# Designing a minibinder for a Saprospira DUF177 domain-containing protein

The binder covers a mixed surface on this DUF177 domain-containing protein from Saprospira: a helix with exposed hydrophobic side chains, the neighboring strands, and flanking loops rich in proline and acidic residues.

Target sequence: MKHLRAYAINFLSLADGQHQFDYELNEKFLSAFEDAPLDQAQVVVKLQMLKKQQFMQLDFQLSGHVPAQCDLCGQDFDLPIALDEQMIVKFVHELPELPEPELIYLQHGASQLDLANTLYELLVLAIPIRKVHPDEGCPAEILDLLDQYSQLPEEEEEEETPSSSVWDALKDLDLE

Starting binder, a helical protein of 79 residues: VSEEEERELLREASELVTEEARELGMSDEEIERNPGFRLAVAWIERFVLYLISKGRDVREYLSDPFQRRFLRRRIRRYL

Folding the sequences together gives this model.
Amino acid sequence: MKHLRAYAINFLSLADGQHQFDYELNEKFLSAFEDAPLDQAQVVVKLQMLKKQQFMQLDFQLSGHVPAQCDLCGQDFDLPIALDEQMIVKFVHELPELPEPELIYLQHGASQLDLANTLYELLVLAIPIRKVHPDEGCPAEILDLLDQYSQLPEEEEEEETPSSSVWDALKDLDLE
Amino acid sequence: VSEEEERELLREASELVTEEARELGMSDEEIERNPGFRLAVAWIERFVLYLISKGRDVREYLSDPFQRRFLRRRIRRYL
């Protein structure tokens, strides 16, 4: 589709050094991919490119939401997604038959880096396996039911782990 | 991941390629002779190694219907 031209970079006119590009991955973007496992997204990509004579380094930062059904409560919601990924663009004389997942190959003399397929694959990779509402976002009656079950026989919950402090520690660590 | 566990995961992933080839109507003889089948197996094996390098749970990934749908369609491009 013609709208995929927005996801290509004409890098020959760019000076060596750092460049930034922003993309939106949405329904229009996904419509170009027959194999897409989803048809809706609201994802922003921030791309930092380090352009060098012999290669380019691409640092992708994806963030946004995709529609999903919550694995805990069964309701439809906008699932937050995020992915940071680095890829290397290498210039080669002959394109390899079997590309490496973290590498992009261009033939010498190429003027355009087409990122549409790369961004599509990164989007799919960014979707988590377990899809649940963040931060107790499920309907209140479901959360109340879960609280009711968590208060029943606590002796087997986690004898060596303080329940509230463990969850607070994970939140405080800001690591995922 | 142990070397033995890695080998098992690669075998499990290659079974997905076989499943897809059979859904396309390929016989066992056609599968053994198809250069595209070998490329698809090589591709998914490299993808599994990539997942391992990122600390992802490979079996969970391969069993998820969403991710399997993506993988099956990528495999089909080689067949």
């Amino acid at each position: 589709m013609k709208h995929l031209r927005a996801y290509a970079i004409n890098f020959l006119s760019l000076a060596d050094g750092q460049h930034q590009f922003d993309y939106e991955l949405n329904e229009k973007f996904l419509s170009a991919f027959e194999d897409a496992p989803l048809d809706q997204a609201q994802v922003v990509v921030k791309l930092q490119m380090l352009k060098k004579q012999q290669f380019m380094q691409l640092d992708f930062q994806l963030s946004g939401h995709v529609p999903a059904q919550c694995d805990l409560c069964g309701q439809d919601f906008d699932l937050p997604i995020a992915l940071d990924e680095q890829m290397i663009v290498k210039f080669v004389h002959e394109l390899p038959e079997l590309p490496e997942p973290e590498l992009i190959y261009l033939q010498h003399g190429a003027s355009q880096l087409d990122l549409a397929n790369t961004l599509y694959e990164l989007l799919v990779l960014a979707i988590p396996i377990r899809k649940v509402h963040p931060d107790e976002g499920c309907p209140a009656e479901i959360l109340d039911l879960l609280d009711q079950y968590s208060q029943l026989p606590e002796e087997e919950e986690e004898e060596e782990t303080p329940s509230s402090s463990v969850w607070d520690a994970l939140k405080d660590l800001d690591l995922e | 991941v142990s070397e033995e566990e890695e080998r098992e995961l690669l075998r499990e992933a290659s079974e997905l390629v076989t499943e897809e080839a059979r859904e396309l109507g390929m016989s066992d003889e056609e599968i053994e002779r198809n250069p595209g089948f070998r490329l698809a197996v090589a591709w998914i094996e490299r993808f599994v190694l990539y997942l391992i390098s990122k600390g992802r749970d490979v079996r969970e990934y391969l069993s998820d219907p969403f991710q399997r749908r993506f993988l099956r369609r990528r495999i089909r491009r080689y067949l």

At the start, the binder meets this surface mainly through helices 3 and 5, using aromatic side chains for packing and basic ones for salt bridges. Each design below is made from the best design so far and compared with it. All structures and binding outcomes come from a model's assessment of each predicted interface, and none is measured.

## K54N

Lys54, on binder helix 3, forms salt bridges with target Glu85 and Glu102. Changing it to asparagine weakens predicted binding. The model cannot place this design reliably, so its contacts are unknown, but a short, neutral side chain would probably give up both salt bridges.

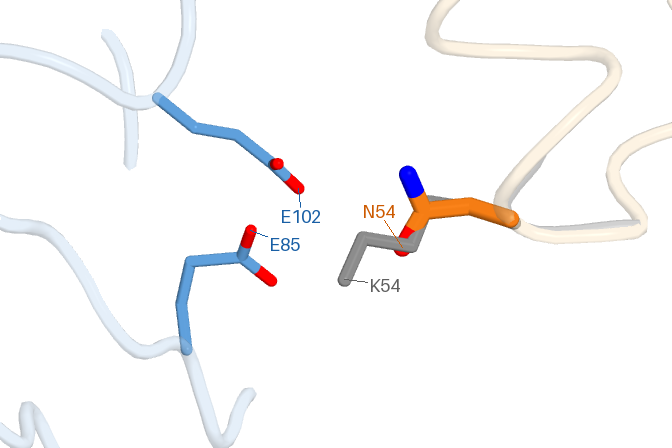
K54N overlaid on the earlier pose, with the old side chain in gray, the new one in orange, and target Glu85 and Glu102 in blue. Throughout, dashed lines are the polar contacts of just the one model drawn; the description keeps to bonds found in a majority of the models.

## R46H

Binder Arg46, also on helix 3, lies against target Leu98 and pairs with Glu100. With histidine here the score is essentially unchanged, and the starting design is retained. His46 contacts target Pro101, while binder Tyr61 picks up target Leu125. This new packing may offset the lost salt bridge.

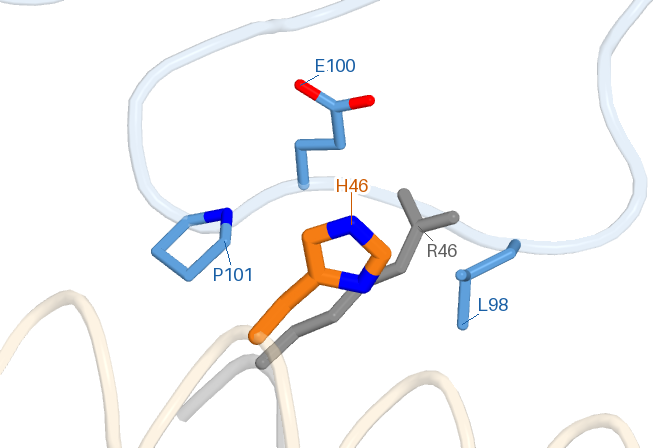
R46H beside target Leu98, Glu100 and Pro101.

## A42V

Ala42 on binder helix 3 only grazes target Leu98. The calculation has no clear preference between it and valine, so the change is not kept. Val42 meets target Pro99 and binder Arg46 gains a salt bridge to target Glu121, but binder Tyr50 leaves target Pro101. The gains and the loss seem to cancel.

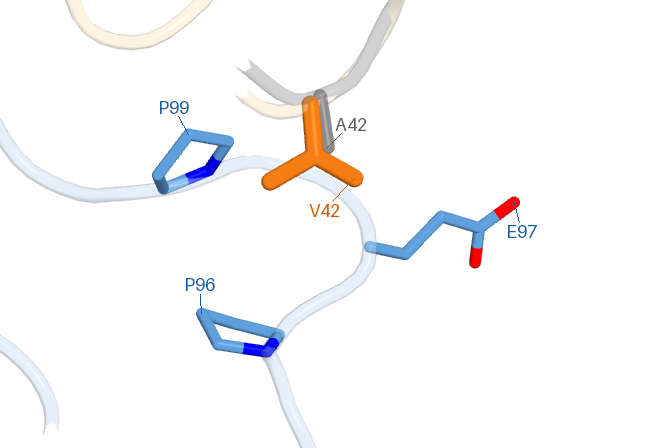
A42V near target Pro96, Glu97 and Pro99, with the old binder overlaid on the new pose.

## E60W/R77Y

Two charged binder residues become aromatic: Glu60 on helix 4, which rests on target Ile129, and Arg77 on helix 5, which pairs with target Asp35. The combination is disfavored by the calculation, and no dependable binding mode emerges. Either the missing salt bridge or the bulk of tryptophan could be responsible.

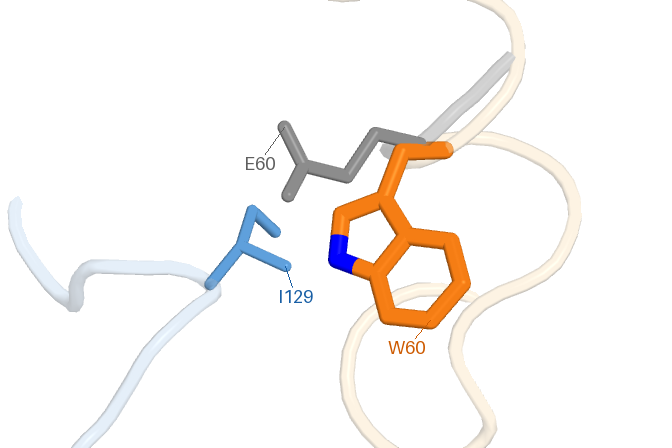
E60W overlaid on the earlier pose, next to target Ile129.

## A42I

Isoleucine replaces binder Ala42, at the edge of contact with target Leu98. This change is expected to hurt. The resulting complex is too uncertain to show why, though isoleucine may fit poorly because it adds length to the branched shape tolerated in valine.

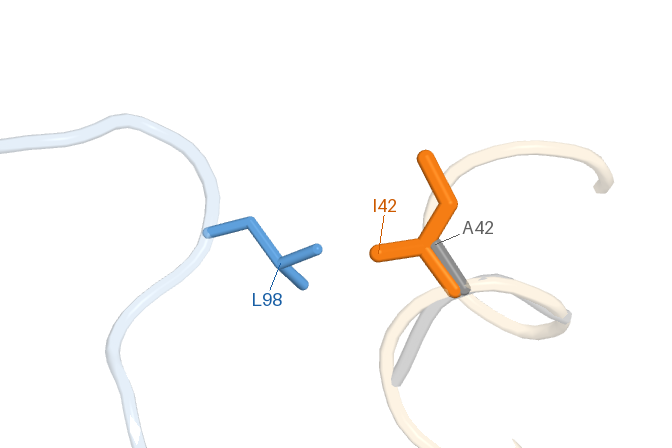
A42I overlaid on the earlier pose, next to target Leu98.

## A42F

The same binder alanine, with its glancing contact to target Leu98, now becomes phenylalanine. Predicted binding is much stronger, and this becomes the best design so far.

Phe42 nestles against target Leu95, Pro96 and Pro99 in a loop and Tyr105 on a strand. Nearby, binder Trp43 gains packing and a hydrogen bond with target Glu121, and binder Glu45 reaches target Pro99. Binder Tyr50 and Arg69 lose contact with target Glu102 and Pro37, respectively. Since neither valine nor isoleucine helps, hydrophobicity alone is an unlikely explanation. The reach and flat face of the ring, well suited to packing against proline and tyrosine, probably matter.

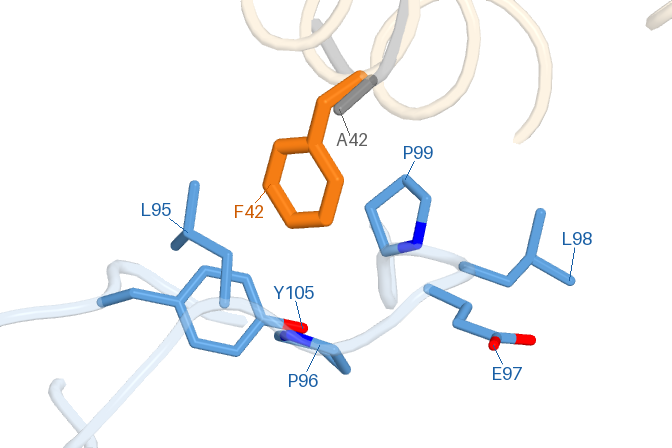
A42F among target Leu95, Pro96, Pro99 and Tyr105, with the old binder overlaid on the new pose.

## L49Y/D64T

With A42F carried forward, binder Leu49 on helix 3 touches target Leu98, Pro99 and Pro101, and binder Asp64, in a loop, touches target Ile129. Changing them to tyrosine and threonine gives a design that is far inferior by the score and has no well-defined placement. Tyrosine may crowd the proline-rich loop, but its effect cannot be separated from that of threonine.

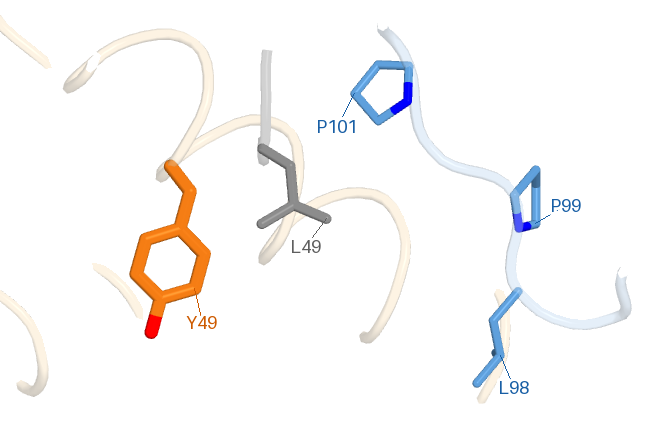
L49Y beside target Leu98, Pro99 and Pro101.

## V17A

Val17 on binder helix 1 has no consistent contact with the target. Trimming it to alanine leaves predicted binding about level, and valine stays. Alanine makes no lasting contact either, which suggests that the position lies outside the interface.

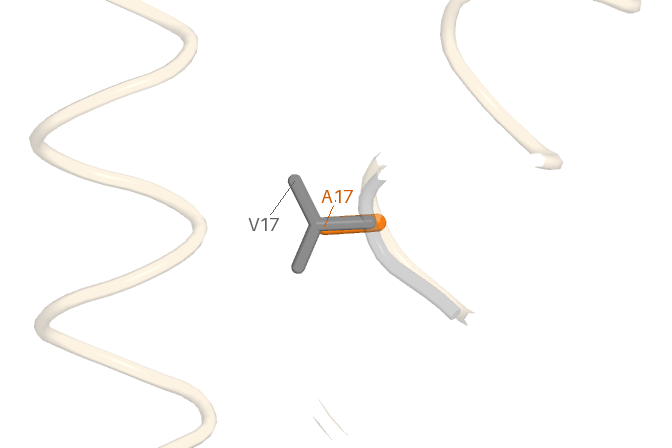
V17A, with no target residue close enough to draw.

## R46A

In the best design so far, binder Arg46 lies along target Pro99 and Pro101 and hydrogen-bonds to the backbone of Pro101 and Leu103. Cutting it back to alanine is strongly disfavored by the calculation.

Ala46 keeps only the Pro99 contact. Binder Tyr50 and Lys54 regain target Glu102, while binder Arg74 loses a salt bridge to target Asp35. Given that histidine is tolerated in the starting design, this position appears to need size and hydrogen-bonding ability more than arginine itself.

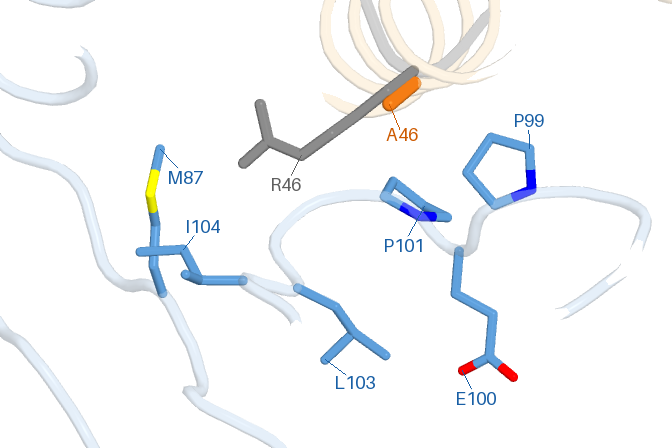
R46A with target Met87, Pro99, Pro101 and Leu103.

## E45Y/R46V

On binder helix 3, tyrosine replaces Glu45, which touches target Pro99, and valine replaces Arg46, which grips the backbone of target Pro101 and Leu103. Predicted binding is much weaker, and the model does not settle on a complex. Valine cannot make side-chain hydrogen bonds, in keeping with the alanine result, although tyrosine may also contribute.

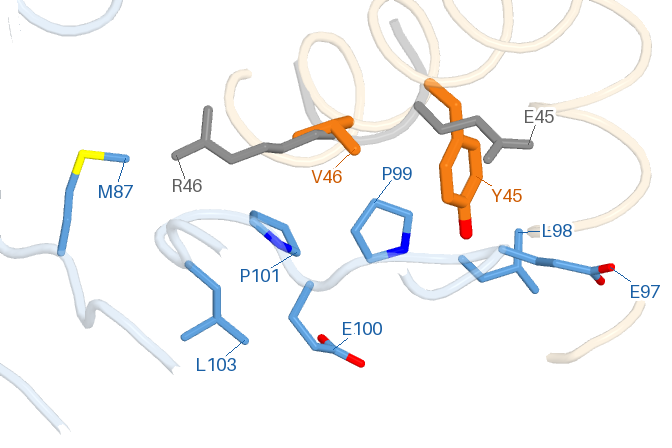
E45Y/R46V near target Leu98, Pro99, Pro101 and Leu103.

## R56Y

Arg56, in the binder loop after helix 3, hydrogen-bonds to the backbone of target Leu125. A tyrosine here is inferior by the score. Tyr56 still bonds to that backbone, so the contacts do not explain the decline.

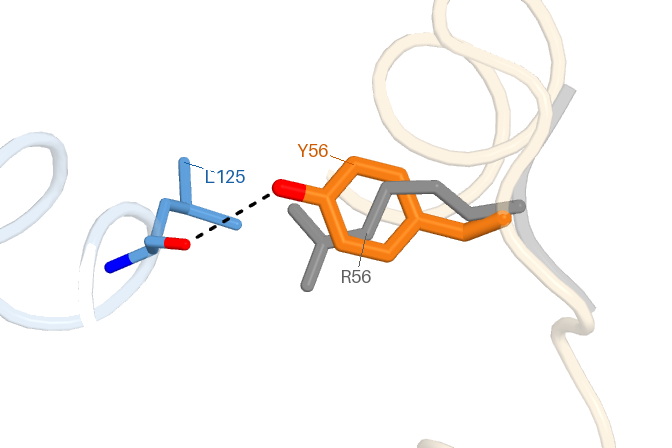
R56Y next to target Leu125.

## K54R

Binder Lys54, now paired with target Glu85 alone, becomes arginine. Although the charge is preserved, the change is expected to hurt badly, and the binder's position becomes uncertain. Taken with K54N, this suggests that the site suits lysine's particular combination of positive charge and a compact tip.

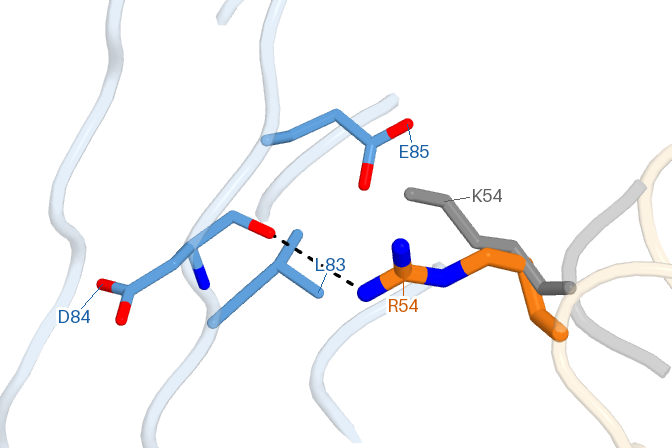
K54R beside target Leu83, Asp84 and Glu85.

## L10G/D64E

Binder Leu10 on helix 1, which just brushes target Leu98, becomes glycine, and binder Asp64, against target Ile129, becomes glutamate. The calculation heavily disfavors the pair and offers no trustworthy arrangement of the chains. Glycine could destabilize helix 1, or the longer acid could fit poorly in the loop. This design shares the loss of Asp64 with L49Y/D64T, but neither isolates it.

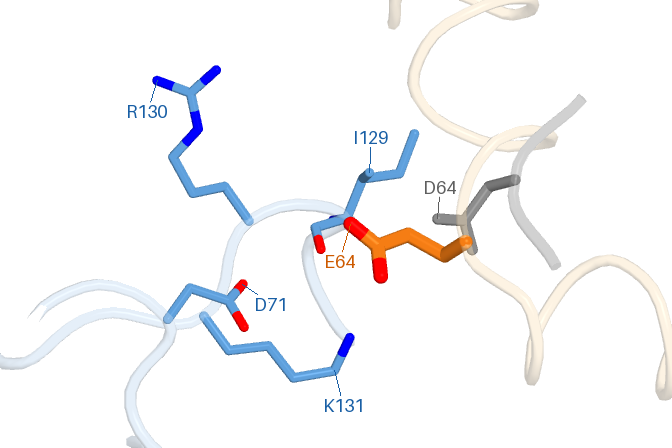
D64E overlaid on the earlier pose, near target Asp71, Ile129, Arg130 and Lys131.

## E45P

Proline replaces binder Glu45, which sits within helix 3 against target Pro99. Predicted binding falls sharply, leaving no reliable complex to inspect. Proline lacks the backbone amide hydrogen used in helical bonding, so it probably distorts the helix that presents binder Phe42 and Arg46.

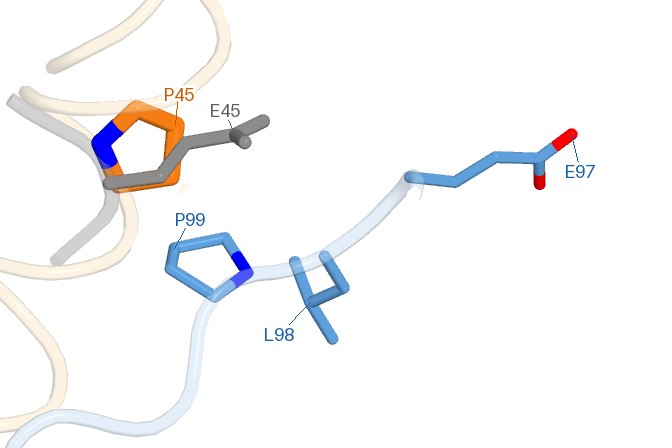
E45P overlaid on the earlier pose, by target Glu97, Leu98 and Pro99.

## F70L

Phe70 on binder helix 5 spans target Pro37 and the target helix at Tyr120, Glu121 and Val124. With leucine in its place, the design is far inferior by the score. Its binding mode is unresolved, but the smaller side chain plausibly cannot cover both loop and helix as the ring does.

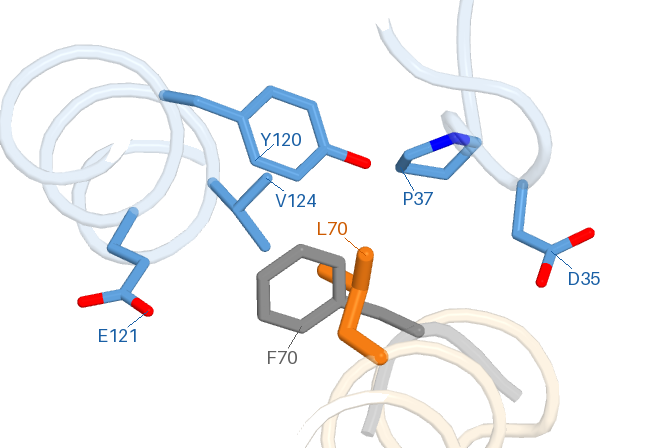
F70L among target Pro37, Tyr120, Glu121 and Val124.

## Y61M

Tyr61 on binder helix 4 leans on target Ile129. Substituting methionine makes predicted binding much weaker.

Met61 still touches Ile129, but contacts shift elsewhere. Binder Arg69, Arg73 and Arg74 gain packing with target Pro37, Phe33 and Glu121, respectively. Meanwhile, binder Arg46 loses its hydrogen bond to target Pro101, binder Asp64 leaves Ile129, and Arg74 loses its salt bridge to target Asp35. The tyrosine ring may therefore help set how the whole binder sits.

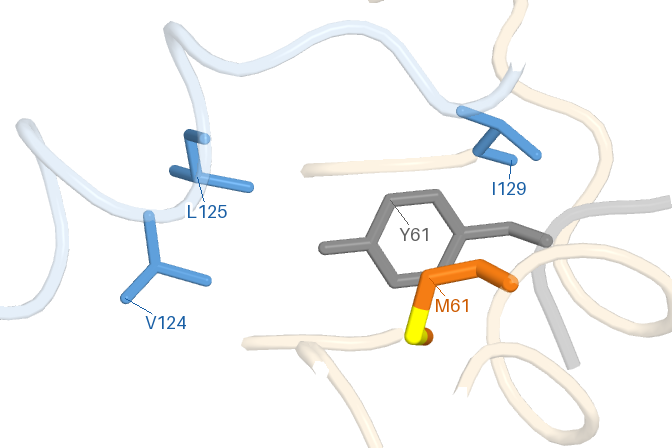
Y61M near target Val124, Leu125 and Ile129.

## R46H/F47M

Two neighbors on binder helix 3 change together. Arg46, which contacts target Pro99, Pro101 and Leu103, becomes histidine, and Phe47, which touches target Leu125, becomes methionine. The calculation favors this design, and both changes join A42F in the best design so far.

His46 stays against both prolines and hydrogen-bonds to the backbone of target Glu100 and Pro101, while Met47 keeps the Leu125 contact. Binder Ser53 and Arg77 gain packing with target Pro101 and Asp35, respectively. Histidine seems to preserve the hold on the loop that alanine loses, and flexible methionine may let the helix settle more comfortably. Neither can take sole credit: R46H alone is neutral in the starting design, and F47M is not tested alone.

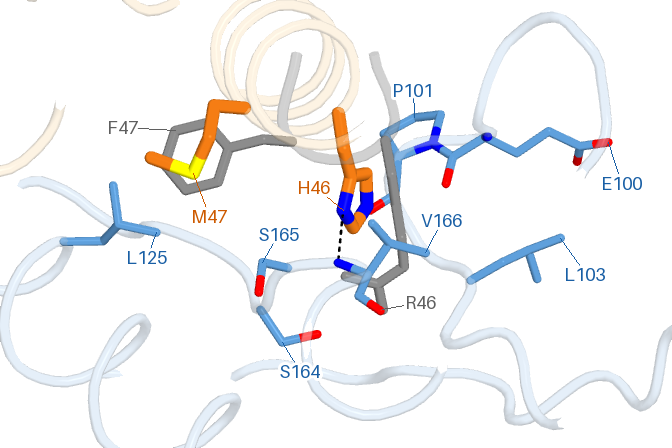
R46H/F47M with target Glu100, Pro101, Leu103 and Leu125.

## Q67F

Gln67 on binder helix 5 hydrogen-bonds to the backbone of target Ile127. Changing it to phenylalanine is expected to help, and the change is kept. Phe67 trades that bond for packing against target Val124 and Leu125, while binder Tyr61 loses contact with Leu125. Covering this hydrophobic part of the target helix is probably worth more than the polar contact.

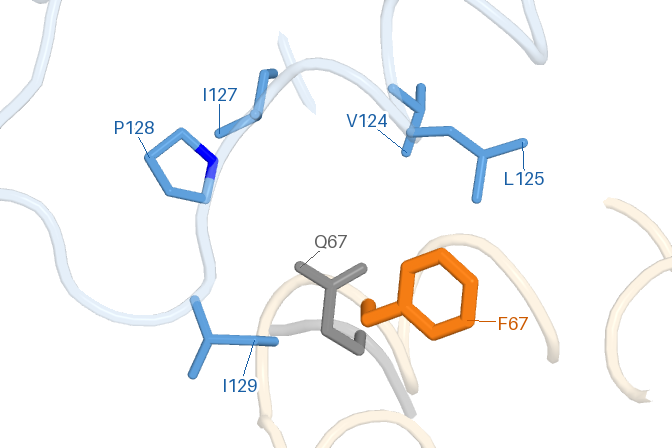
Q67F beside target Val124, Leu125, Ile127 and Ile129.

## A42F/R46H/F47M/Q67F

The best design overall carries these four changes. Its predicted binding is much stronger than that of the starting design, and its interface is modelled with confidence.

Final binder sequence: VSEEEERELLREASELVTEEARELGMSDEEIERNPGFRLAVFWIEHMVLYLISKGRDVREYLSDPFFRRFLRRRIRRYL

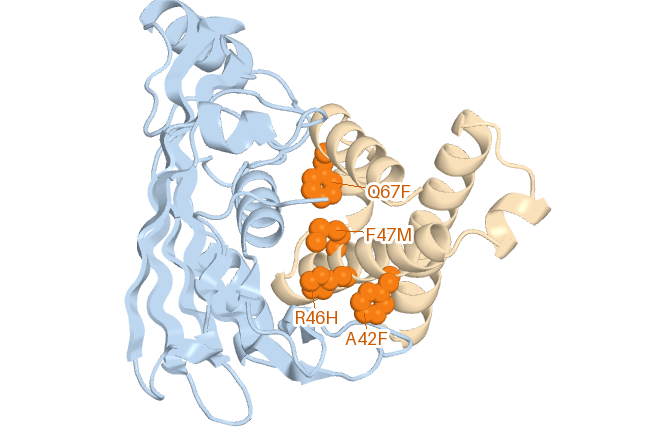
The whole final complex, with the target in pale blue, the binder in pale orange, and the side chains changed from the start as orange spheres.

## What the target wants from a binder

The predictions favor aromatic rings on two nonpolar patches. Binder Phe42 covers the target's proline-rich loop and Tyr105, where valine and isoleucine are no substitute. Binder Phe67 and Phe70 cover the target helix from Tyr120 to Leu125, supported by a hydrophobic residue such as methionine at binder position 47.

Around these patches, the predictions favor specific polar partners. Binder position 46 suits histidine or arginine, which can both pack against prolines and hydrogen-bond to the target backbone. Binder position 54 suits lysine, facing target Glu85. Binder Trp43 and Arg74 engage target Glu121 in the final model, though neither is varied here.

The calculation argues against shrinking binder position 46 to alanine, putting proline into helix 3, or making the tested replacements of binder Arg56 and Tyr61. Even conservative changes call for caution on this surface, since K54R and F70L each greatly weaken predicted binding.